# Mutating an antibody Fv against a NifU C-terminal domain protein

The target was a bacterial NifU C-terminal domain-containing protein from the NIF system of iron-sulfur cluster assembly. The site was a largely helical surface, with hydrophobic side chains among polar and charged ones.

Target sequence: MFERVEAVIDHLRPALQSDGGDVELVDVNDGIVTLHLLGACSGCPMSTMTLKMGIERAIKQSVPEILEVIAV

Starting Fv: VH: EVQLVQSGAEVKKPGSSVKVSCKASGYTLSTYGFSWVRQAPGQGLEWMGEILSSIGLLYYAQKFQGRVTITADESTSTAYMELSSLRSEDTAVYYCARDIGFFPEPAYWGQGTLVTVSS VL: NFMLTQPHSVSESPGKTVTISCTRSSGSISSAPVQWYQQRPGSAPTTVIYRNDQRLSGVPDRFSGSIDSSSNSASLTISGLKTEDEADYYCQSYDSSTTDLVFGGGTKLTVL

Predicted structure:
């Protein structure tokens, strides 16, 4: 599970970095993905929300077993 | 400066297909999403879908699933939307919009393409 | 799914302030960002506000966006109204399960 989610995140990373942000995969447990948002996206609540929503959408498309994505 | 130039107006018969183009200038396609939004005469806005071509992500509104195909050609900086099995209810102005980032937040809009479906 | 309800029309005099409401029928207005679009007659939409309260580059600071969780609504406020502000205004948010974009029905602003 972790490797499959990490592969999706690695695929997204160029787009995230072009937006001035980055992401770290912290954990995948019981269908819940935990992320650490980095850079420009880490201190702005609305930018964080849109970034998390976009990442969650991409993960769920590729790994449909994932139920929820949490950003910390 | 971001500019989106769409293909010209089209008149189509019911049952046919239409493919609208949207050429972007002033940036690379690879970092931004492109949304497609339509507006029937006298009506509001309706989202059709999005492409983020650099990473192959495609999202279609459920209403259009199976009838809409969104593609992009990075070499020409052009996005495309094709709508098949046209009906008179598909008569609308079709807009492309570049998103702010990879999440669908339309920011910069094309001029629109009128598609008229009539018998 | 949910609906975003806007008044069909509003009007106000030049120099005054108008607020256009956008009420979410189910789920929290705060669960997803809200955008606002302006569409002048015969023209393409333009984005005015994104992510609840951020102005797109080139948008005058007399345009502002806000969220009210208690009424489950978003608002576009236009101060110092000018005749060129006469347009249709649409709010937009997202379905929480599909992330599909959902638009409000639009509000025609008349500047008298």
């Amino acid at each position: 599970m972790f490797e499959r989610v990490e592969a999706v995140i690695d695929h997204l990373r160029p787009a995230l970095q072009s937006d001035g942000g980055d992401v770290e995969l912290v954990d995948v447990n019981d269908g819940i993905v935990t992320l650490h948002l980095l850079g420009a996206c880490s201190g702005c609540p609305m930018s964080t929300m849109t970034l998390k929503m976009g990442i969650e959408r991409a993960i769920k498309q590729s790994v449909p077993e994932i139920l929820e994505v949490i950003a910390v | 400066e971001v500019q989106l130039v769409q293909s010209g107006a089209e008149v189509k018969k019911p049952g046919s297909s239409v493919k609208v183009s949207c050429k972007a200038s002033g940036y690379t396609l690879s970092t931004y999403g492109f949304s497609w939004v339509r507006q029937a005469p006298g009506q509001g806005l309706e989202w059709m879908g999005e492409i983020l071509s650099s990473i192959g992500l495609l999202y279609y509104a459920q209403k259009f699933q199976g009838r809409v195909t969104i593609t992009a050609d990075e070499s020409t900086s052009t996005a495309y939307m094709e709508l098949s099995s046209l009906r008179s209810e598909d008569t609308a102005v079709y807009y492309c919009a570049r998103d702010i980032g990879f999440f669908p937040e339309p920011a910069y809009w094309g001029q629109g393409t009128l598609v008229t479906v009539s018998s | 799914n949910f609906m975003l309800t806007q008044p069909h029309s509003v009007s106000e005099s030049p120099g005054k302030t108008v607020t256009i409401s956008c009420t979410r029928s189910s789920g929290s207005i705060s669960s997803a960002p809200v955008q606002w679009y302006q569409q002048r007659p015969g023209s393409a939409p333009t984005t005015v506000i994104y992510r609840n309260d951020q102005r797109l580059s080139g948008v005058p600071d007399r345009f502002s966006g806000s969220i009210d969780s208690s009424s489950n609504s978003a608002s576009l406020t236009i101060s110092g109204l000018k005749t060129e502000d006469e347009a249709d205004y649409y709010c937009q948010s997202y379905d929480s399960s599909t992330t599909d974009l959902v638009f409000g029905g639009g509000t025609k602003l008349t500047v008298l």

Binder residues carry the prefix H: (heavy) or L: (light), unprefixed residues are the target's, and numbering is sequential along each chain. Nothing was measured in a lab: both structures and outcomes were computed predictions. Each variant was built on and compared with the current lead, initially the starting Fv.

## 1. H:T31N

H:T31N scored level with the starting Fv and was not kept. In CDR-H1, threonine had rested against Ser18, while the similarly small, polar asparagine only grazed Ala15 and Ser18.

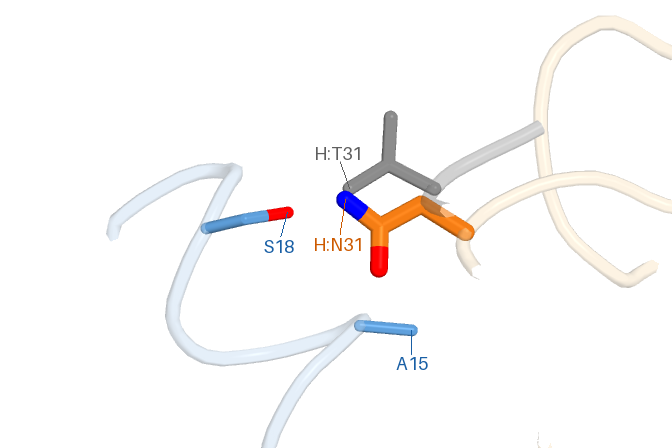
H:T31N with Ala15 and Ser18, showing the old side chain in gray, the new in orange and target residues in blue. In every panel, a dashed line is a polar contact in that particular model; a bond that most other predictions lack is treated as absent in the text.

## 2. H:E105T, L:A32Y

H:E105T with L:A32Y was expected to hurt and was dropped. Shortening H:Glu105 in CDR-H3 removed its contact with Thr50. The bulky CDR-L1 tyrosine met Met49 more fully than alanine had, but H:Phe102 lost Leu51 and H:Phe103 lost Gly54, suggesting disturbed packing nearby.

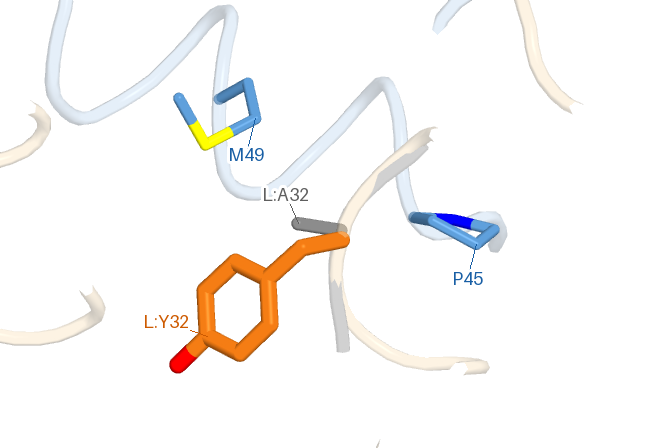
L:A32Y with Pro45 and Met49, the old binder laid onto the new pose.

## 3. H:E50L, H:F103Y

H:E50L with H:F103Y scored below the current lead. H:Glu50 had formed a salt bridge with Arg57, and H:Phe103 had covered Thr50, Met53 and Gly54. Leucine removed a charge and tyrosine added a hydroxyl, but the variant could not be placed reliably, leaving the cause uncertain.

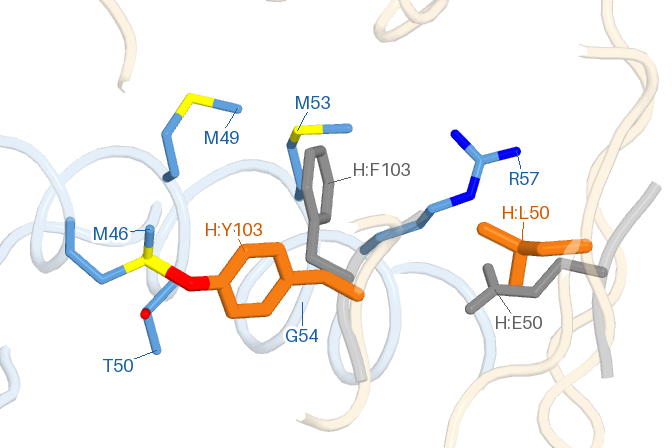
H:F103Y and H:E50L with Thr50, Met53, Gly54 and Arg57.

## 4. L:T99D

L:T99D was expected to help and became the current lead. In CDR-L3, threonine had simply lain against Arg57. Aspartate kept that contact and added a salt bridge, so charge pairing with an arginine already engaged by H:Glu50 probably explained the gain.

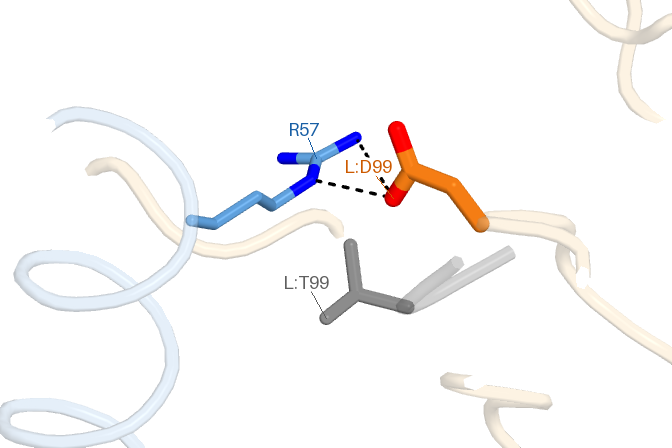
L:T99D with Arg57.

## 5. H:P104A, L:S30G

H:P104A with L:S30G scored below the current lead. The CDR-H3 proline had leaned on Arg57, a contact alanine did not hold, while position L:30 still skimmed Met49. Losing proline and gaining glycine may both have loosened the loops.

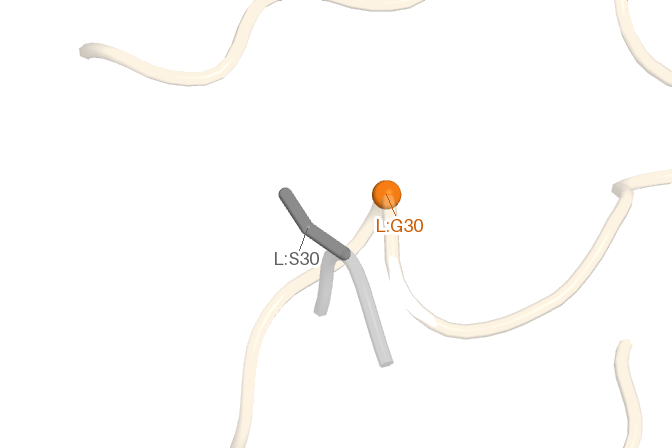
L:S30G, with no target residue near enough to draw.

## 6. H:I55V, L:P33L, L:R51G

Together, H:I55V, L:P33L and L:R51G were expected to hurt and were discarded. Valine retained His11 and Leu12, and leucine extended beyond Met53 to Met49 and Thr50. Glycine, however, gave up the CDR-L2 arginine's hydrogen bond to Ser47 and its contacts with Met46 and Thr50, a plausible cost that was not tested alone.

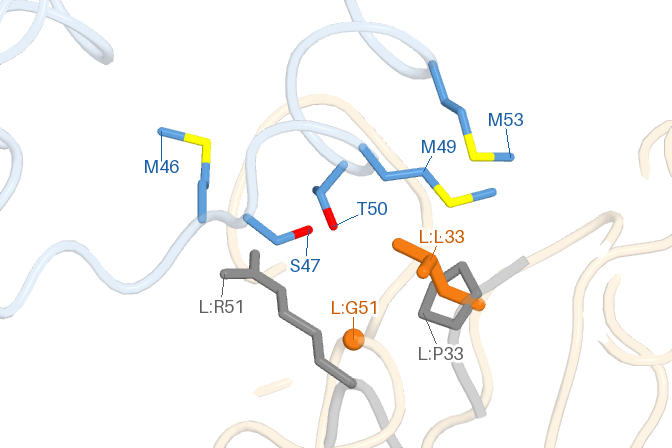
L:P33L and L:R51G with Met46, Ser47, Met49, Thr50 and Met53.

## 7. H:Y59T, H:F102V, L:P33L

The combination of H:Y59T, H:F102V and L:P33L scored below the current lead. H:Phe102 had spanned Ala15, Leu16, Leu51, Gly54 and Ile55. Valine reached only Leu12, Ala15 and Gly54, probably underfilling this hydrophobic patch. H:Thr59 replaced tyrosine's packing against Arg57 and Gln61 with a hydrogen bond to Arg57, and L:Leu33 met Met46 and Met49 instead of Met53.

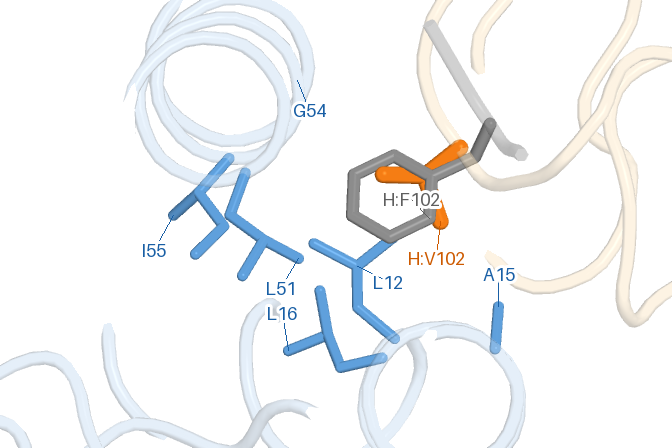
H:F102V with Leu12, Ala15, Leu16, Leu51, Gly54 and Ile55.

## 8. H:I55L

H:I55L was expected to be neutral and was not kept. Both isomers sat against His11 and Leu12, so this CDR-H2 position appeared indifferent to where the side chain branched.

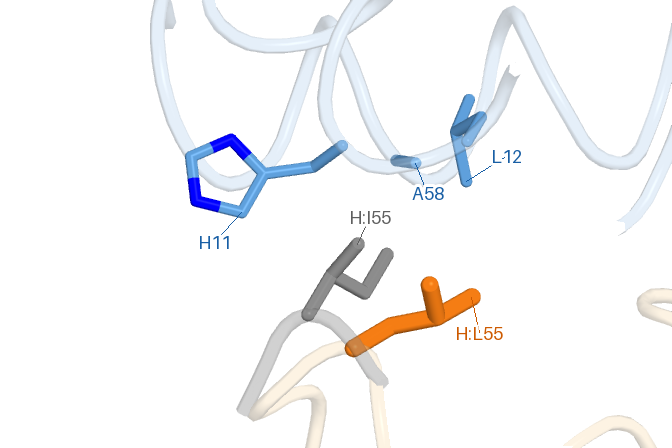
H:I55L with His11, Leu12 and Ala58.

## 9. H:F103S, L:D99W

H:F103S with L:D99W scored far below the current lead. The mutations removed both the ring covering Thr50, Met53 and Gly54 and a charge paired with Arg57. No dependable model of the complex emerged, so the new contacts were unknown.

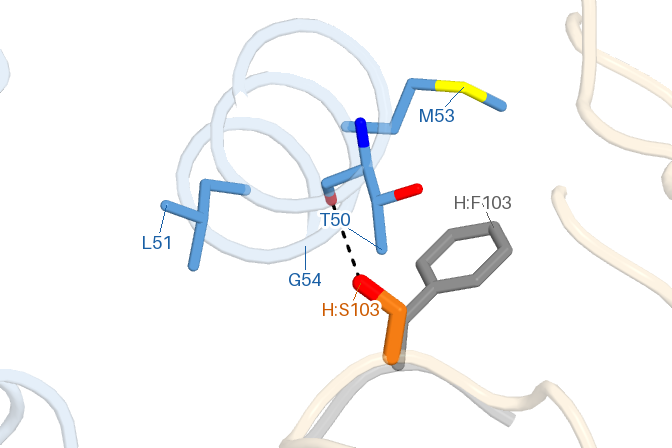
H:F103S with Thr50, Leu51, Met53 and Gly54.

## 10. H:T31F, H:Y59Q, H:F103S

H:T31F, H:Y59Q and H:F103S together were expected to hurt greatly and were dropped. Serine hydrogen-bonded to the Thr50 backbone but no longer reached Met53 or Gly54. Glutamine lost Arg57 and only brushed Gln61, while Arg57 exchanged its salt bridge with L:Asp99 for one with H:Asp99. New packing by H:Phe31 against Pro14 and Ala15 apparently could not compensate.

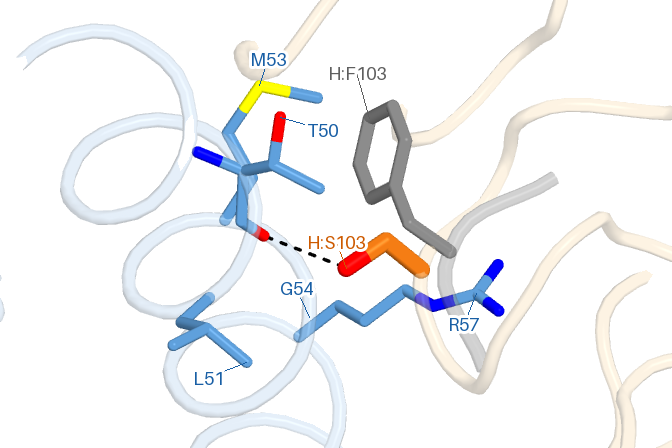
H:F103S with Thr50, Leu51, Met53, Gly54 and Arg57.

## 11. H:Y59W, H:F103L, L:D99S

The variant with H:Y59W, H:F103L and L:D99S scored about level with the current lead, which stayed. Leucine lost Met53 but held Thr50 and Gly54, suggesting that a nonaromatic hydrophobe could serve here. Tryptophan preserved tyrosine's contacts with Arg57 and Gln61. Serine gave up the salt bridge, perhaps offset by new contacts from H:Leu57 to Ser62 and L:Tyr94 to Arg57.

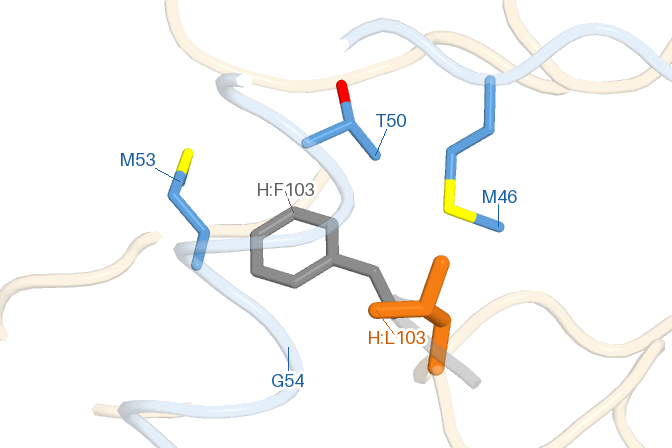
H:F103L with Met46, Thr50, Met53 and Gly54.

## 12. H:Y59W, H:E105V

H:Y59W with H:E105V was expected to make little difference and was not kept. The larger ring added Ala58 to Arg57 and Gln61, while valine lost glutamate's faint contact with Thr50. The L:Asp99 salt bridge also disappeared, so gains and losses may have cancelled.

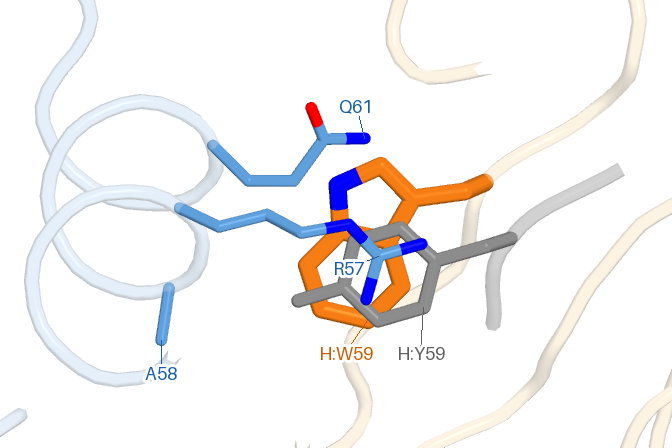
H:Y59W with Arg57, Ala58 and Gln61.

## 13. H:T31N, H:G101L

H:T31N with H:G101L scored above the current lead and replaced it. Glycine had made no stable contact, whereas leucine gave CDR-H3 a nonpolar surface against Ala15. Asparagine only grazed Ala15 and had been neutral alone in variant 1, which pointed to leucine, although the background had since changed.

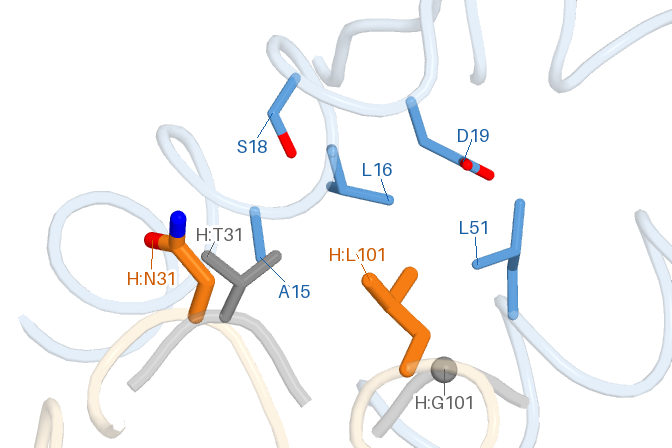
H:T31N and H:G101L with Ala15, Leu16, Ser18, Asp19 and Leu51.

## 14. L:S30G

L:S30G scored on a par with the current lead and was left out. Serine had only skimmed Met46 and Met49, and glycine still skimmed Met49. This tolerance suggested that H:P104A had been the costly mutation in variant 5.

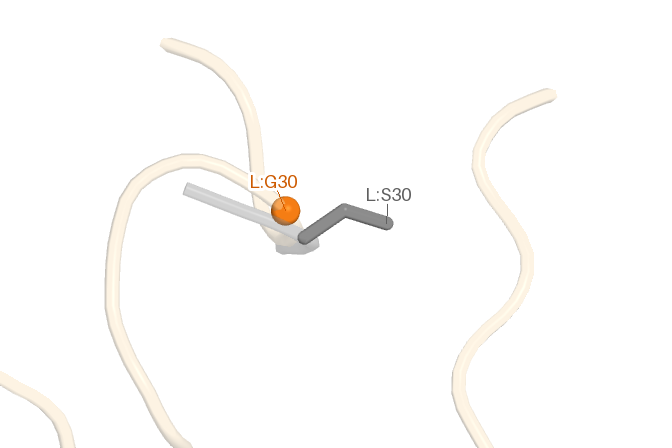
L:S30G, with no target residue within drawing range.

## 15. H:E50I, L:P33Q, L:Y94E

Combining H:E50I, L:P33Q and L:Y94E was expected to hurt severely, and the variant was discarded. The old residues had supplied a salt bridge to Arg57 and packing against Thr50 and Met53, respectively. The new arrangement was too uncertain to interpret. As in variant 3, H:Glu50 had been replaced, which hinted at its importance without isolating it.

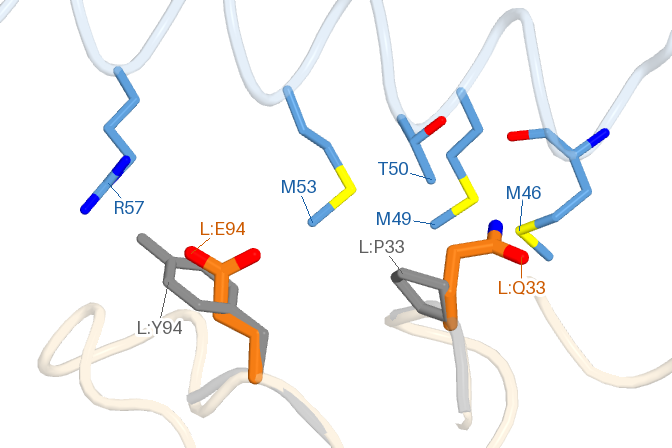
L:Y94E and L:P33Q with Thr50, Met53 and Arg57, the variant laid onto the earlier design's pose.

## 16. H:T28I, H:L58T

H:T28I with H:L58T scored above the current lead, and both were carried forward. Position H:28 in CDR-H1 had no lasting contact before or after, and H:58 in CDR-H2 went from a backbone hydrogen bond with Gln61 to a marginal touch. Elsewhere, H:Leu101 gained Asp19 and L:Pro33 gained Met46, but the mutated residues' own contacts did not explain the result.

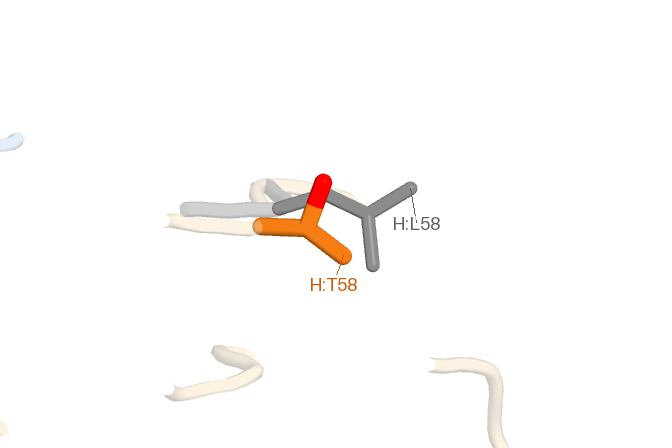
H:L58T, with no target residue close enough to show.

## 17. H:F34L, H:I55L, H:L101H

H:F34L, H:I55L and H:L101H were jointly expected to help and entered the current lead. Where H:Leu101 had touched Ala15 and Asp19, histidine lay against Ala15, Leu16 and Leu51 and hydrogen-bonded to Asp19. Its polar ring plausibly suited this boundary between hydrophobic and acidic surface. H:Leu55 added Leu12 to Val8 and His11, and H:Tyr32 gained a hydrogen bond to Ser18, while position H:34 stayed off the target. No mutation could be credited individually.

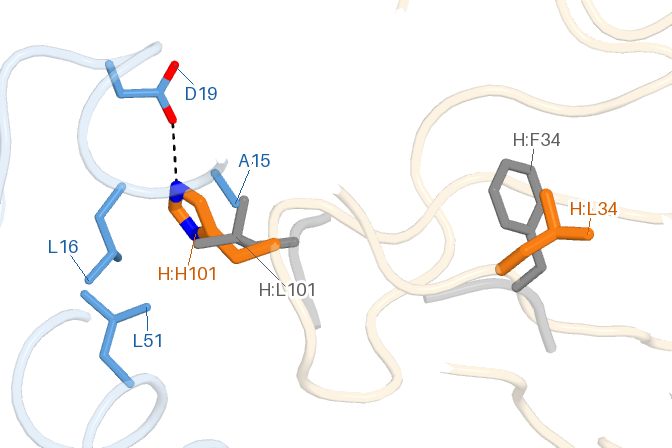
H:L101H and H:F34L with Ala15, Leu16, Asp19 and Leu51.

## 18. H:L52I, L:R51Y

H:L52I with L:R51Y scored far below the current lead. Arginine had stretched along Met46, Ser47 and Thr50, hydrogen-bonding to Ser47, whereas the stiffer tyrosine met only Met49. Isoleucine lost leucine's slight contacts with Leu12 and Ala58. Losing the arginine was a plausible cause, as in variant 6, but again it was not isolated.

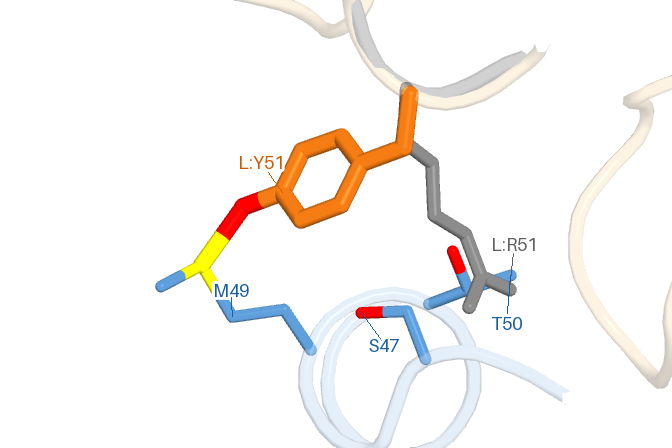
L:R51Y with Ser47, Met49 and Thr50, the old binder laid onto the new pose.

## Final design

Variant 17 was the best overall, scoring far above the starting Fv with a confidently predicted interface. It carried H:T28I, H:T31N, H:F34L, H:I55L, H:L58T, H:G101H and L:T99D.

Final Fv: VH: EVQLVQSGAEVKKPGSSVKVSCKASGYILSNYGLSWVRQAPGQGLEWMGEILSSLGLTYYAQKFQGRVTITADESTSTAYMELSSLRSEDTAVYYCARDIHFFPEPAYWGQGTLVTVSS VL: NFMLTQPHSVSESPGKTVTISCTRSSGSISSAPVQWYQQRPGSAPTTVIYRNDQRLSGVPDRFSGSIDSSSNSASLTISGLKTEDEADYYCQSYDSSTDDLVFGGGTKLTVL

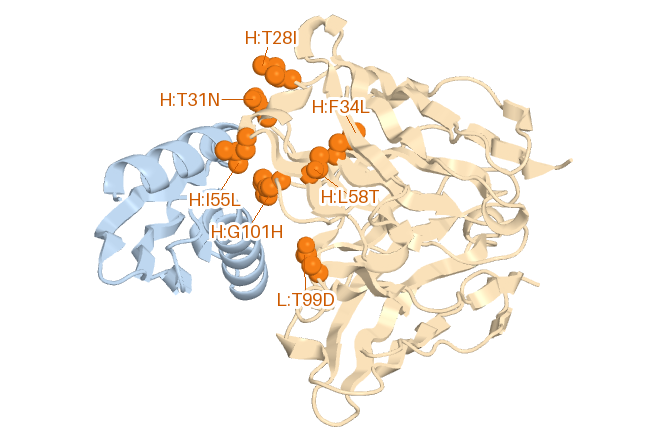
The final complex, with the target pale blue, the binder pale orange and side chains that differ from the start as orange spheres.

## What the target wanted from a binder

The predictions favored a hydrophobic CDR-H3 core: phenylalanine at H:102 against Leu12, Leu16, Leu51 and Ile55, and phenylalanine or possibly leucine at H:103 over Thr50 and Gly54. Beside these, the best design had histidine at H:101, combining packing with a hydrogen bond to Asp19. Leucine or isoleucine suited H:55, near His11 and Leu12.

Around Arg57, they favored acidic residues at H:50 and L:99, proline at H:104 and an aromatic ring at H:59, although some combinations tolerated losing the L:99 salt bridge. Near Met46 and Ser47, they favored the long, hydrogen-bonding arginine at L:51.

The changes to avoid, all inferred from combined mutations, were valine at H:102, serine at H:103, alanine at H:104, nonaromatic polar residues at H:59, and replacement of H:Glu50 or L:Arg51.